The target is a ParB/Sulfiredoxin domain-containing protein from Acaryochloris.

Target sequence: MSIHRYDLQLTENLSISKIKIDQEIQVLSKSNDAVISEFAEAMRKGADFPPITVFYDGSEYWLADGFSRIKAKEANGDSYILAEVEFGSRHEAKLYAVVTNTNQKSN

Starting antibody Fv, numbered sequentially along each chain: VH: QVQLQQSGGGSVKPGGSLKLSCSASGFTDDPFIDSWVRQTPEKRLEWVASMLNNGTTYYPDTVKGRFTISRDTVKNIVYLQMSSLRSEDTAMYYCVRRGPSNYYWGQGTTVTVSS VL: DVLLTQTPLSLPVSLGEQASISCRSSQSLLDPLFINYLEWYLQKPGQSPKLLIYKASNRASGVPDRFSGSGSGTDFTLKISRVEAEDLGIYYCFQNLYTPLTFGGGTKLEIK

Predicted complex (target, then binder):
Amino acid sequence: MSIHRYDLQLTENLSISKIKIDQEIQVLSKSNDAVISEFAEAMRKGADFPPITVFYDGSEYWLADGFSRIKAKEANGDSYILAEVEFGSRHEAKLYAVVTNTNQKSN
Amino acid sequence: QVQLQQSGGGSVKPGGSLKLSCSASGFTDDPFIDSWVRQTPEKRLEWVASMLNNGTTYYPDTVKGRFTISRDTVKNIVYLQMSSLRSEDTAMYYCVRRGPSNYYWGQGTTVTVSS
Amino acid sequence: DVLLTQTPLSLPVSLGEQASISCRSSQSLLDPLFINYLEWYLQKPGQSPKLLIYKASNRASGVPDRFSGSGSGTDFTLKISRVEAEDLGIYYCFQNLYTPLTFGGGTKLEIK
Repeated sequence: MSIHRYDLQLTENLSISKIKIDQEIQVLSKSNDAVISEFAEAMRKGADFPPITVFYDGSEYWLADGFSRIKAKEANGDSYILAEVEFGSRHEAKLYAVVTNTNQKSN
Repeated sequence: QVQLQQSGGGSVKPGGSLKLSCSASGFTDDPFIDSWVRQTPEKRLEWVASMLNNGTTYYPDTVKGRFTISRDTVKNIVYLQMSSLRSEDTAMYYCVRRGPSNYYWGQGTTVTVSS
Repeated sequence: DVLLTQTPLSLPVSLGEQASISCRSSQSLLDPLFINYLEWYLQKPGQSPKLLIYKASNRASGVPDRFSGSGSGTDFTLKISRVEAEDLGIYYCFQNLYTPLTFGGGTKLEIK
């Protein structure tokens, strides 16, 4: 779940194949199969989910928030996911992801 | 090589109209935000328009209803249509493109509104 | 509207000295997680503004390491550790969190 918004926020429907996860935070993305299954089922039933958050460095899109949502989309065989795009680096995406995970109440 | 090249400025009387152009070259097709920023004779910088990659536009109240940002995506040109011009609109107008790695500024175009 | 107040308005320095410029925001520029949407620009005579610092503390590409940004929320500082002749011009802070997007009034860095 994204927890920040600002007025000129970019949003795109991104190909999931373009979204990368920093190896130092991949552990955070793999821990909750039950949540992933629940999200995937809700998506198949038409539930709307908030956009994921990615940081774009000019070459790669780095995942920063929405780890269960992207896995649920993948489990459903979807090719695209709605994303809020922040311009920034792989390192900034990692920091964002760590702060978001530290606030565990948001997941 | 990234470049923003501006044209279309000039002198007009109050109540007049001008259309500024900003030709973008060397940019990738990545997401970007286009903006217009003006600098008054007193050197104050003022934001006057933005357009997101999806076409959504934003304006401050000082120009809303009078200025329109638009984009020709085939020619890669960003426009600022200015109408009902006032003397306080006299400024150097810059087009600005925010990309993923840096902000790019045009060279500036002077607009003078005077009787 | 977010008001950005820069101090000082004019900053005379000798080459090689440290310079420090303050920007105070009427509203917090910190998003809920940790990003400060505050930028610093330098406009040299006869040129367009150029980005120096983004997100309060990150140097833009090609900016020398004698420039550093700090601060969070409402209080921000730009420091130049050793001023060089190429650093002269007008410095602006800028916030891009809330519309209308707003600039500070500028600080002119000049030689004593």

All structures and changes in binding described here are computed predictions, not measurements.

What does mutating VL leucine 33 to tryptophan do? It is predicted to be severely damaging. In CDR-L1, the leucine rests against target Ile3 and the helix residues Tyr96 and Val99. With tryptophan, no reliable bound structure emerges, so it is only an inference that the ring is too bulky.

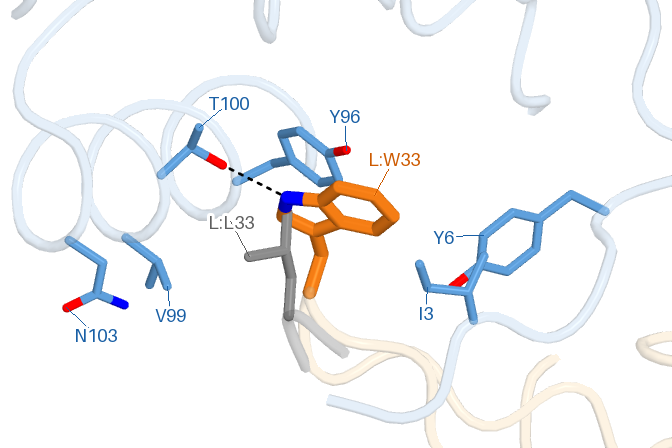
VL leucine 33 to tryptophan near target Ile3, Tyr96 and Val99, with the old side chain gray, the new one orange and target residues blue. Dashes in these pictures mark polar contacts in a single prediction; some don't hold up in repeat predictions, and the text doesn't count them.

How does VL leucine 101 to phenylalanine fare? It scores far below the parent, still the starting design. This CDR-L3 leucine meets Leu8 in a target loop, a natural pairing of nonpolar chains. The mutant cannot be placed on the target with confidence, perhaps because a rigid ring does not fit there.

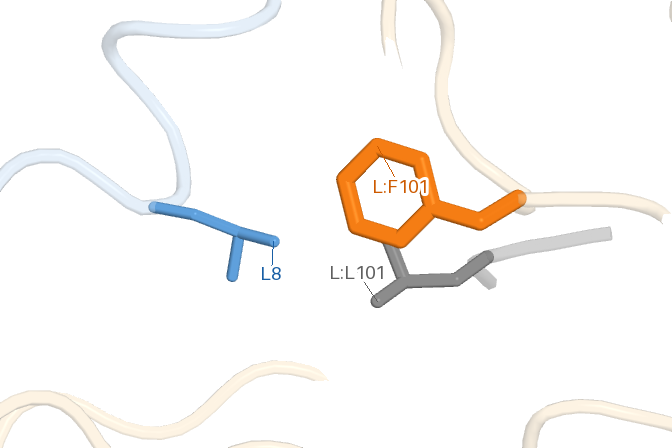
VL leucine 101 to phenylalanine beside target Leu8.

What about VL leucine 97 to valine, in CDR-L3? The mutation is predicted to be advantageous and is carried forward. Valine keeps the contact with target Tyr6 and adds a hydrogen bond between its own backbone and that of target Asp7. The shorter side chain may let the loops settle closer, although contacts also shift elsewhere, and VL Tyr37 loses its hydrogen bond to target Glu86.

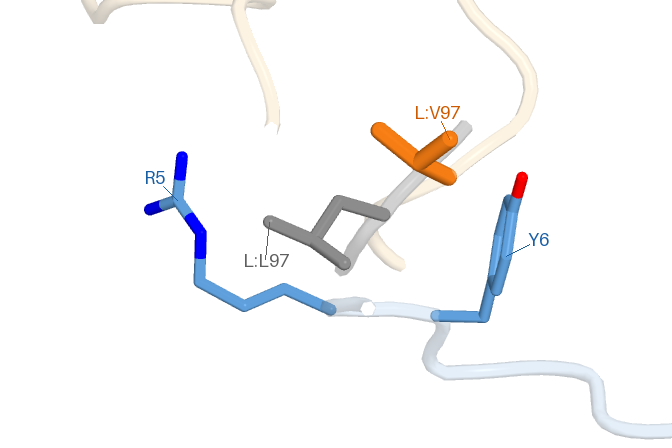
VL leucine 97 to valine with target Arg5 and Tyr6.

Does VL isoleucine 35 to tyrosine make a difference? It is predicted to be tolerated, scoring level with the parent, and is not adopted. Either side chain lies against target Glu92, so this CDR-L1 site seems to have room for a ring. VL Tyr37 and VL Lys55 regain polar bonds to target Glu86, without net benefit.

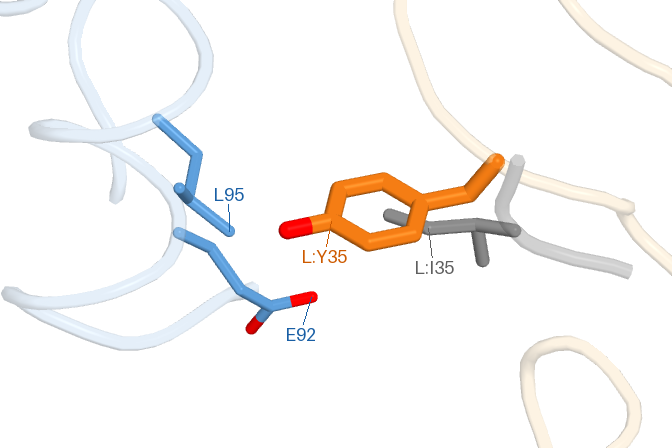
VL isoleucine 35 to tyrosine near target Glu92 and Leu95.

What comes of combining VH aspartate 29 to phenylalanine, VH proline 31 to isoleucine and VL isoleucine 35 to leucine? The combination scores above the parent and replaces it. In CDR-H1, VH Phe29 reaches target Tyr56, where the aspartate had no lasting contact. VH Ile31 keeps the proline's partners, target Tyr56 and Phe87, and adds Leu10, Glu12, Tyr61 and Val85. VL Leu35 gives up target Glu92. Better coverage of a largely hydrophobic patch is a plausible explanation, but no mutation can be credited alone.

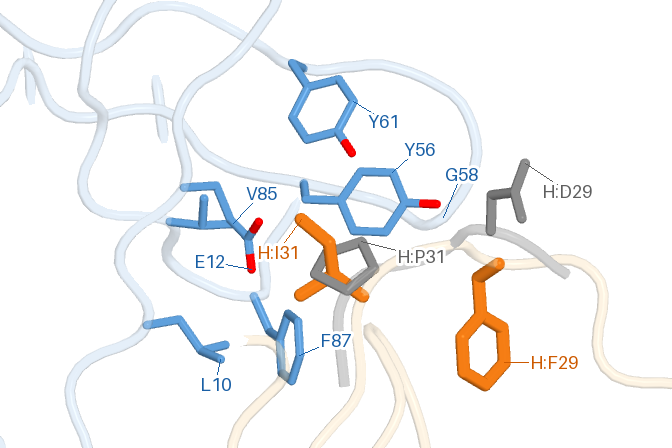
VH proline 31 to isoleucine and VH aspartate 29 to phenylalanine among target Leu10, Tyr56, Tyr61, Val85 and Phe87.

What happens with VL threonine 99 to phenylalanine? The predicted effect is damaging. This CDR-L3 threonine hydrogen-bonds to target Asp7 through both backbone and side chain. Phenylalanine still touches target Asp7 and Leu8 but keeps only the backbone bond, and VL Leu101 parts from target Leu8. A small hydroxyl group probably suits the aspartate better than a nonpolar ring.

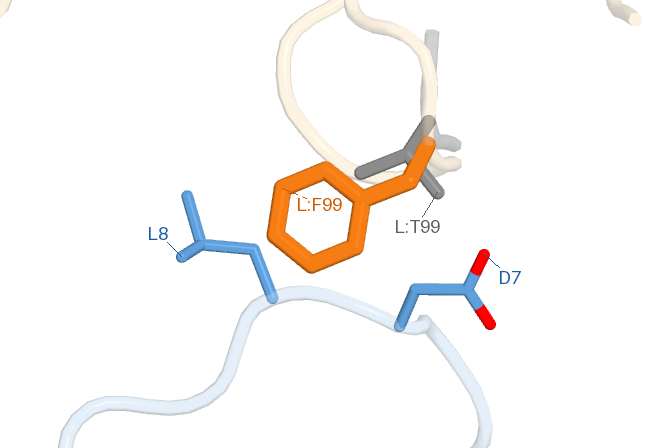
VL threonine 99 to phenylalanine beside target Asp7 and Leu8.

How does the design respond to VL leucine 35 to aspartate? It scores below the parent. Neither residue holds a steady contact with the target, but VL Lys55 in CDR-L2 loses its hydrogen bond to the backbone of target Phe87. A negative charge may be unwelcome near target Glu92, where uncharged isoleucine and tyrosine fare alike.

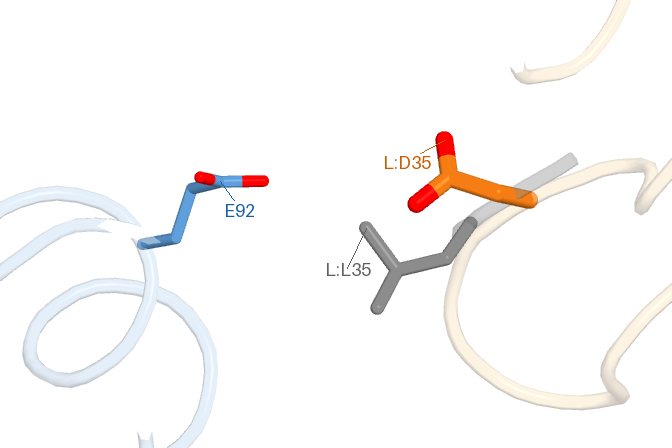
VL leucine 35 to aspartate near target Glu92.

What if VH aspartate 30 to serine joins VH isoleucine 31 to leucine and VL leucine 35 to phenylalanine? Together they are predicted to be damaging. VH Ser30 keeps the backbone hydrogen bond to target Tyr56 and adds one from its side chain, while VL Phe35 finds target Phe55. VH Leu31, however, loses target Glu12 and Tyr61. Its different branching may fit less well, though this round cannot separate the causes.

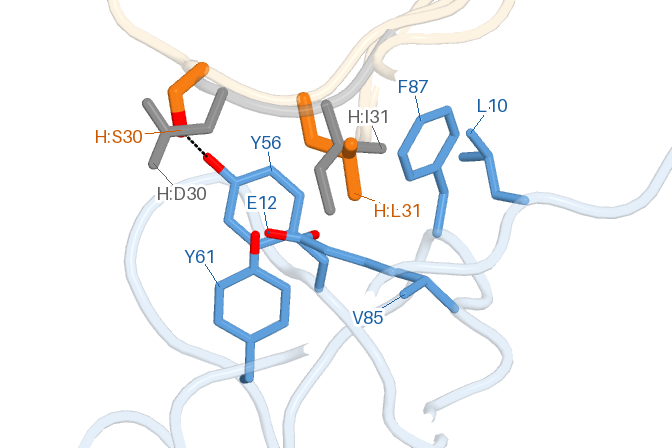
VH isoleucine 31 to leucine and VH aspartate 30 to serine near target Glu12, Tyr56 and Tyr61.

Where do VH isoleucine 33 to arginine, VH leucine 52 to valine and VL leucine 33 to isoleucine leave the design? They put it far below the parent. In CDR-H1, arginine only grazes target Leu10, on which the isoleucine rested. In CDR-H2, valine keeps target Leu10 but loses Leu8. VL Ile33 retains target Ile3, Tyr96 and Val99 but drops Thr100. Thinner packing and a new charge beside the target's leucines could both contribute.

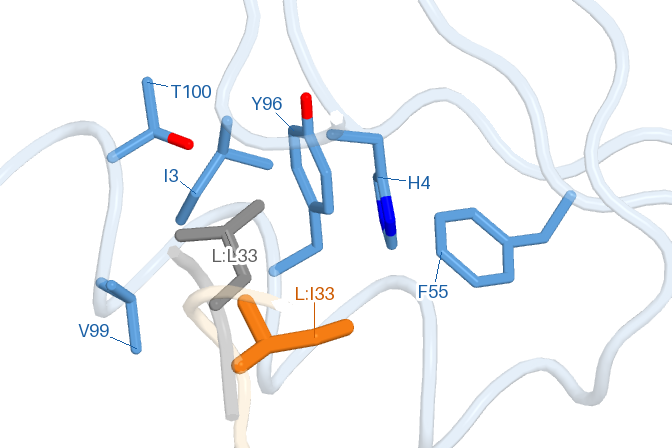
VL leucine 33 to isoleucine near target Ile3, Tyr96, Val99 and Thr100.

What is the effect of VH glycine 99 to valine, in CDR-H3? It is predicted to be advantageous, and the mutant becomes the parent. Like glycine, valine only brushes target Phe87, so direct contact does not explain the gain. Elsewhere, VH Pro100 now meets target Phe87, VH Phe29 reaches target Gly58, and VL Asp31 hydrogen-bonds to target Tyr6. Valine restricts the backbone more than glycine and may steady a useful loop shape.

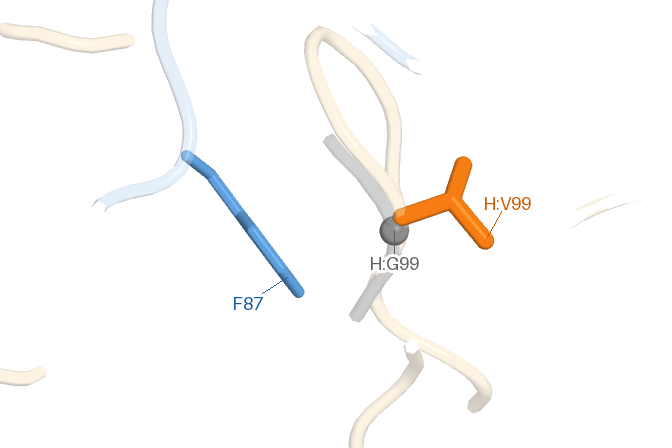
VH glycine 99 to valine beside target Phe87.

How do VH isoleucine 31 to tryptophan, VL proline 32 to alanine and VL phenylalanine 34 to methionine perform together? The prediction is that they are heavily damaging. VH Trp31 keeps all the isoleucine's partners and adds a hydrogen bond to target Glu12. In CDR-L1, alanine trades a faint contact with target His4 for packing on Ile3, and methionine, like phenylalanine, has no steady partner. VL Leu101 loses target Leu8, but new polar bonds appear elsewhere, so the contacts do not account for so large a fall.

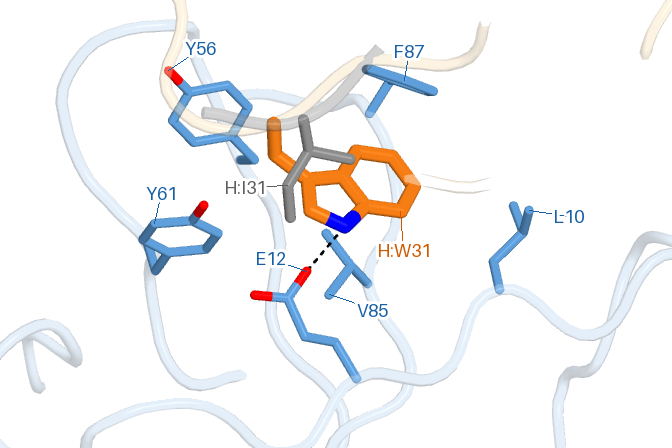
VH isoleucine 31 to tryptophan among target Leu10, Glu12, Tyr56, Tyr61 and Phe87.

What follows from VH valine 99 to proline with VL proline 32 to lysine and VL leucine 33 to glycine? This set scores below the parent. VH Pro99 stays at the fringe of target Phe87, while VH Arg98 loses its contact with that ring. VL Lys32, in place of a proline that skimmed target His4, reaches Tyr96, but VL Gly33 abandons target Tyr96 and Val99. Uncovering the helix may be costly, though altered loop shapes could matter too.

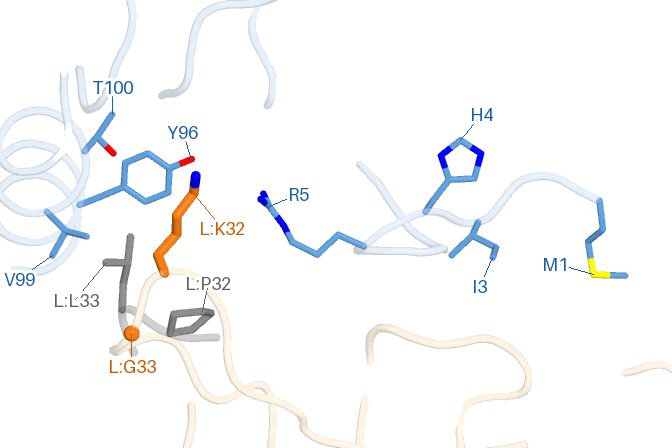
VL proline 32 to lysine and VL leucine 33 to glycine near target His4, Tyr96 and Val99.

And VL leucine 33 to proline? It is predicted to be tolerated, with no clear gain, so the parent stays. Proline loses target Tyr96 but still rests on Val99, and VL Leu35 picks up target Phe55. A compact nonpolar side chain appears sufficient against this helix.

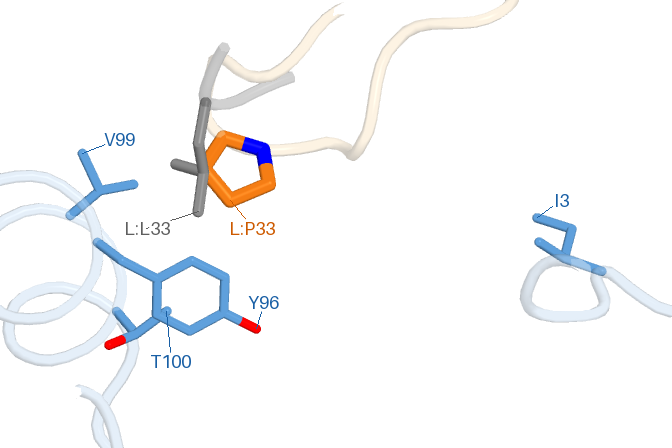
VL leucine 33 to proline near target Tyr96 and Val99.

Does VH arginine 98 to histidine matter? It scores about even with the parent and is not kept. Both CDR-H3 side chains lie against target Phe87, suggesting that this contact needs surface more than a full positive charge. The hydrogen bond from VL Asp31 to target Tyr6 disappears at no evident cost.

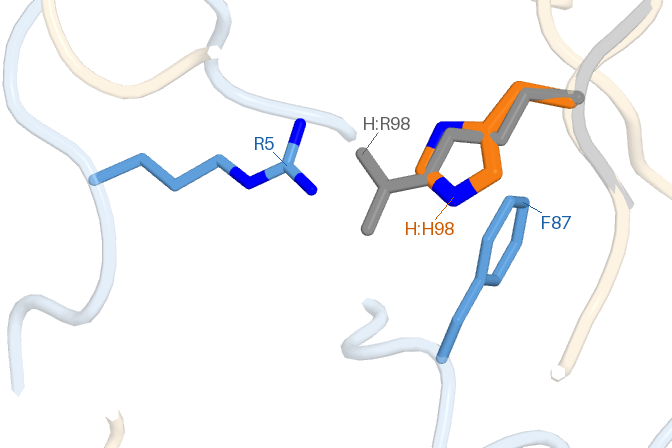
VH arginine 98 to histidine with target Arg5 and Phe87.

How is VL leucine 33 to aspartate received? The change is predicted to be damaging. Aspartate stays against target Tyr96 but loses Val99, and a new hydrogen bond from VH Asn53 to target Glu12 does not compensate. Since proline is tolerated with reduced contact, the likely trouble is a charge on a nonpolar surface.

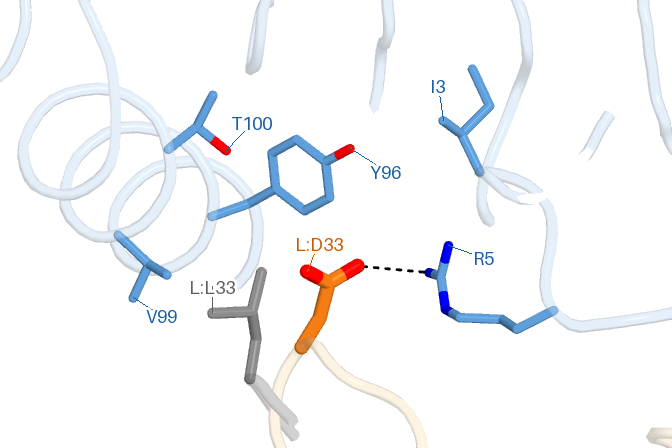
VL leucine 33 to aspartate near target Tyr96 and Val99.

What does reversing a charge, with VL aspartate 31 to lysine, do? It is predicted to be tolerated but no better, and the parent is retained. This CDR-L1 residue exchanges a hydrogen bond to target Tyr6 for packing on that ring, a hydrogen bond to target Gln9 and a salt bridge with target Glu86. VL Tyr37 loses target Tyr6. The cost of stripping water from the charged groups may offset the new bonds.

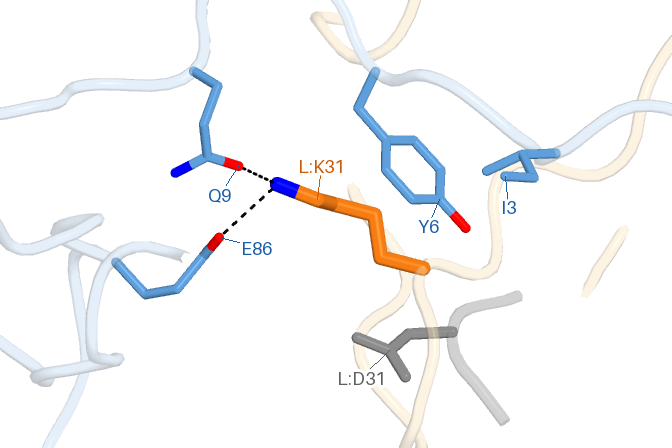
VL aspartate 31 to lysine near target Tyr6, Gln9 and Glu86.

How does VL phenylalanine 34 to asparagine compare? It scores much the same as the parent, which stays in place. Neither residue engages the target steadily, which probably explains why this CDR-L1 site accepts a small polar side chain. VL Tyr98 stops packing on target His4 without apparent penalty.

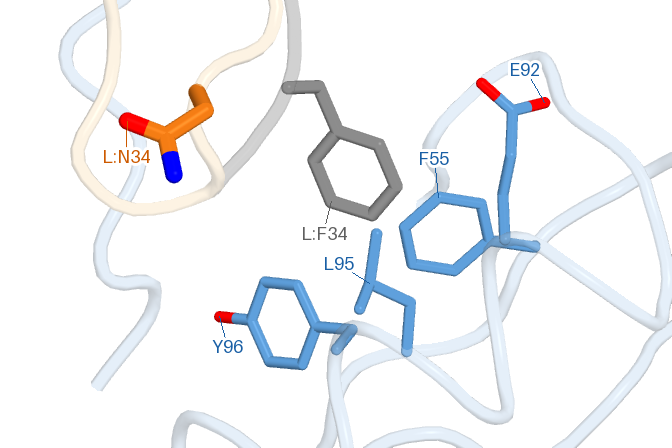
VL phenylalanine 34 to asparagine near target Phe55, Leu95 and Tyr96.

Which design comes out on top? It combines VH aspartate 29 to phenylalanine, VH proline 31 to isoleucine, VH glycine 99 to valine, VL isoleucine 35 to leucine and VL leucine 97 to valine. It scores far above the starting design, and its interface is predicted with confidence.

Its sequence is: VH: QVQLQQSGGGSVKPGGSLKLSCSASGFTFDIFIDSWVRQTPEKRLEWVASMLNNGTTYYPDTVKGRFTISRDTVKNIVYLQMSSLRSEDTAMYYCVRRVPSNYYWGQGTTVTVSS VL: DVLLTQTPLSLPVSLGEQASISCRSSQSLLDPLFLNYLEWYLQKPGQSPKLLIYKASNRASGVPDRFSGSGSGTDFTLKISRVEAEDLGIYYCFQNVYTPLTFGGGTKLEIK

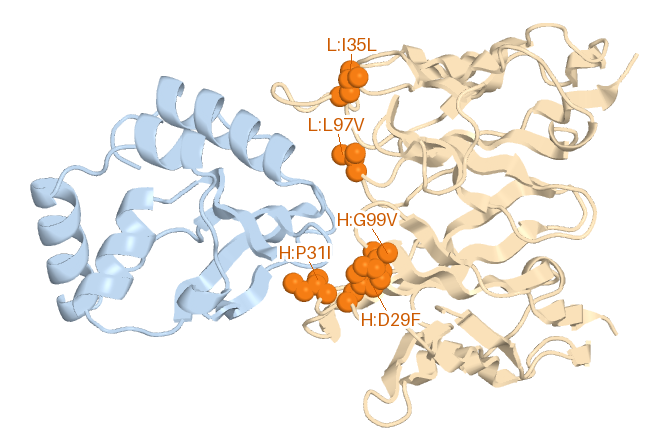
The whole final complex, with the target pale blue, the binder pale orange and the side chains that differ from the start as orange spheres.

What, then, does this target want from a binder? The predictions favor nonpolar cover over the patch around target Tyr56, Tyr61, Val85 and Phe87, supplied by VH Ile31 and VH Pro100, with VH Phe29 alongside. They favor VH Val99 over glycine, possibly for loop shape. Target Leu8 and Leu10 are served by the aliphatic side chains of VH Ile33, VH Leu52 and VL Leu101. At target Tyr6 and Asp7, the preference is for compact VL Val97 and the hydroxyl of VL Thr99. The helix bearing target Tyr96 and Val99 suits a modest nonpolar residue at VL position 33, while VL Tyr37 and VL Lys55 give polar partners to target Glu86 and Glu92.

The predictions argue against tryptophan at VL position 33, phenylalanine at VL positions 99 and 101, and aspartate at VL positions 33 and 35. Replacing VH Ile31, VH Ile33 or VH Leu52 also looks risky, though that evidence comes only from combined mutations. Extra hydrogen bonds and salt bridges do not by themselves ensure better predicted binding.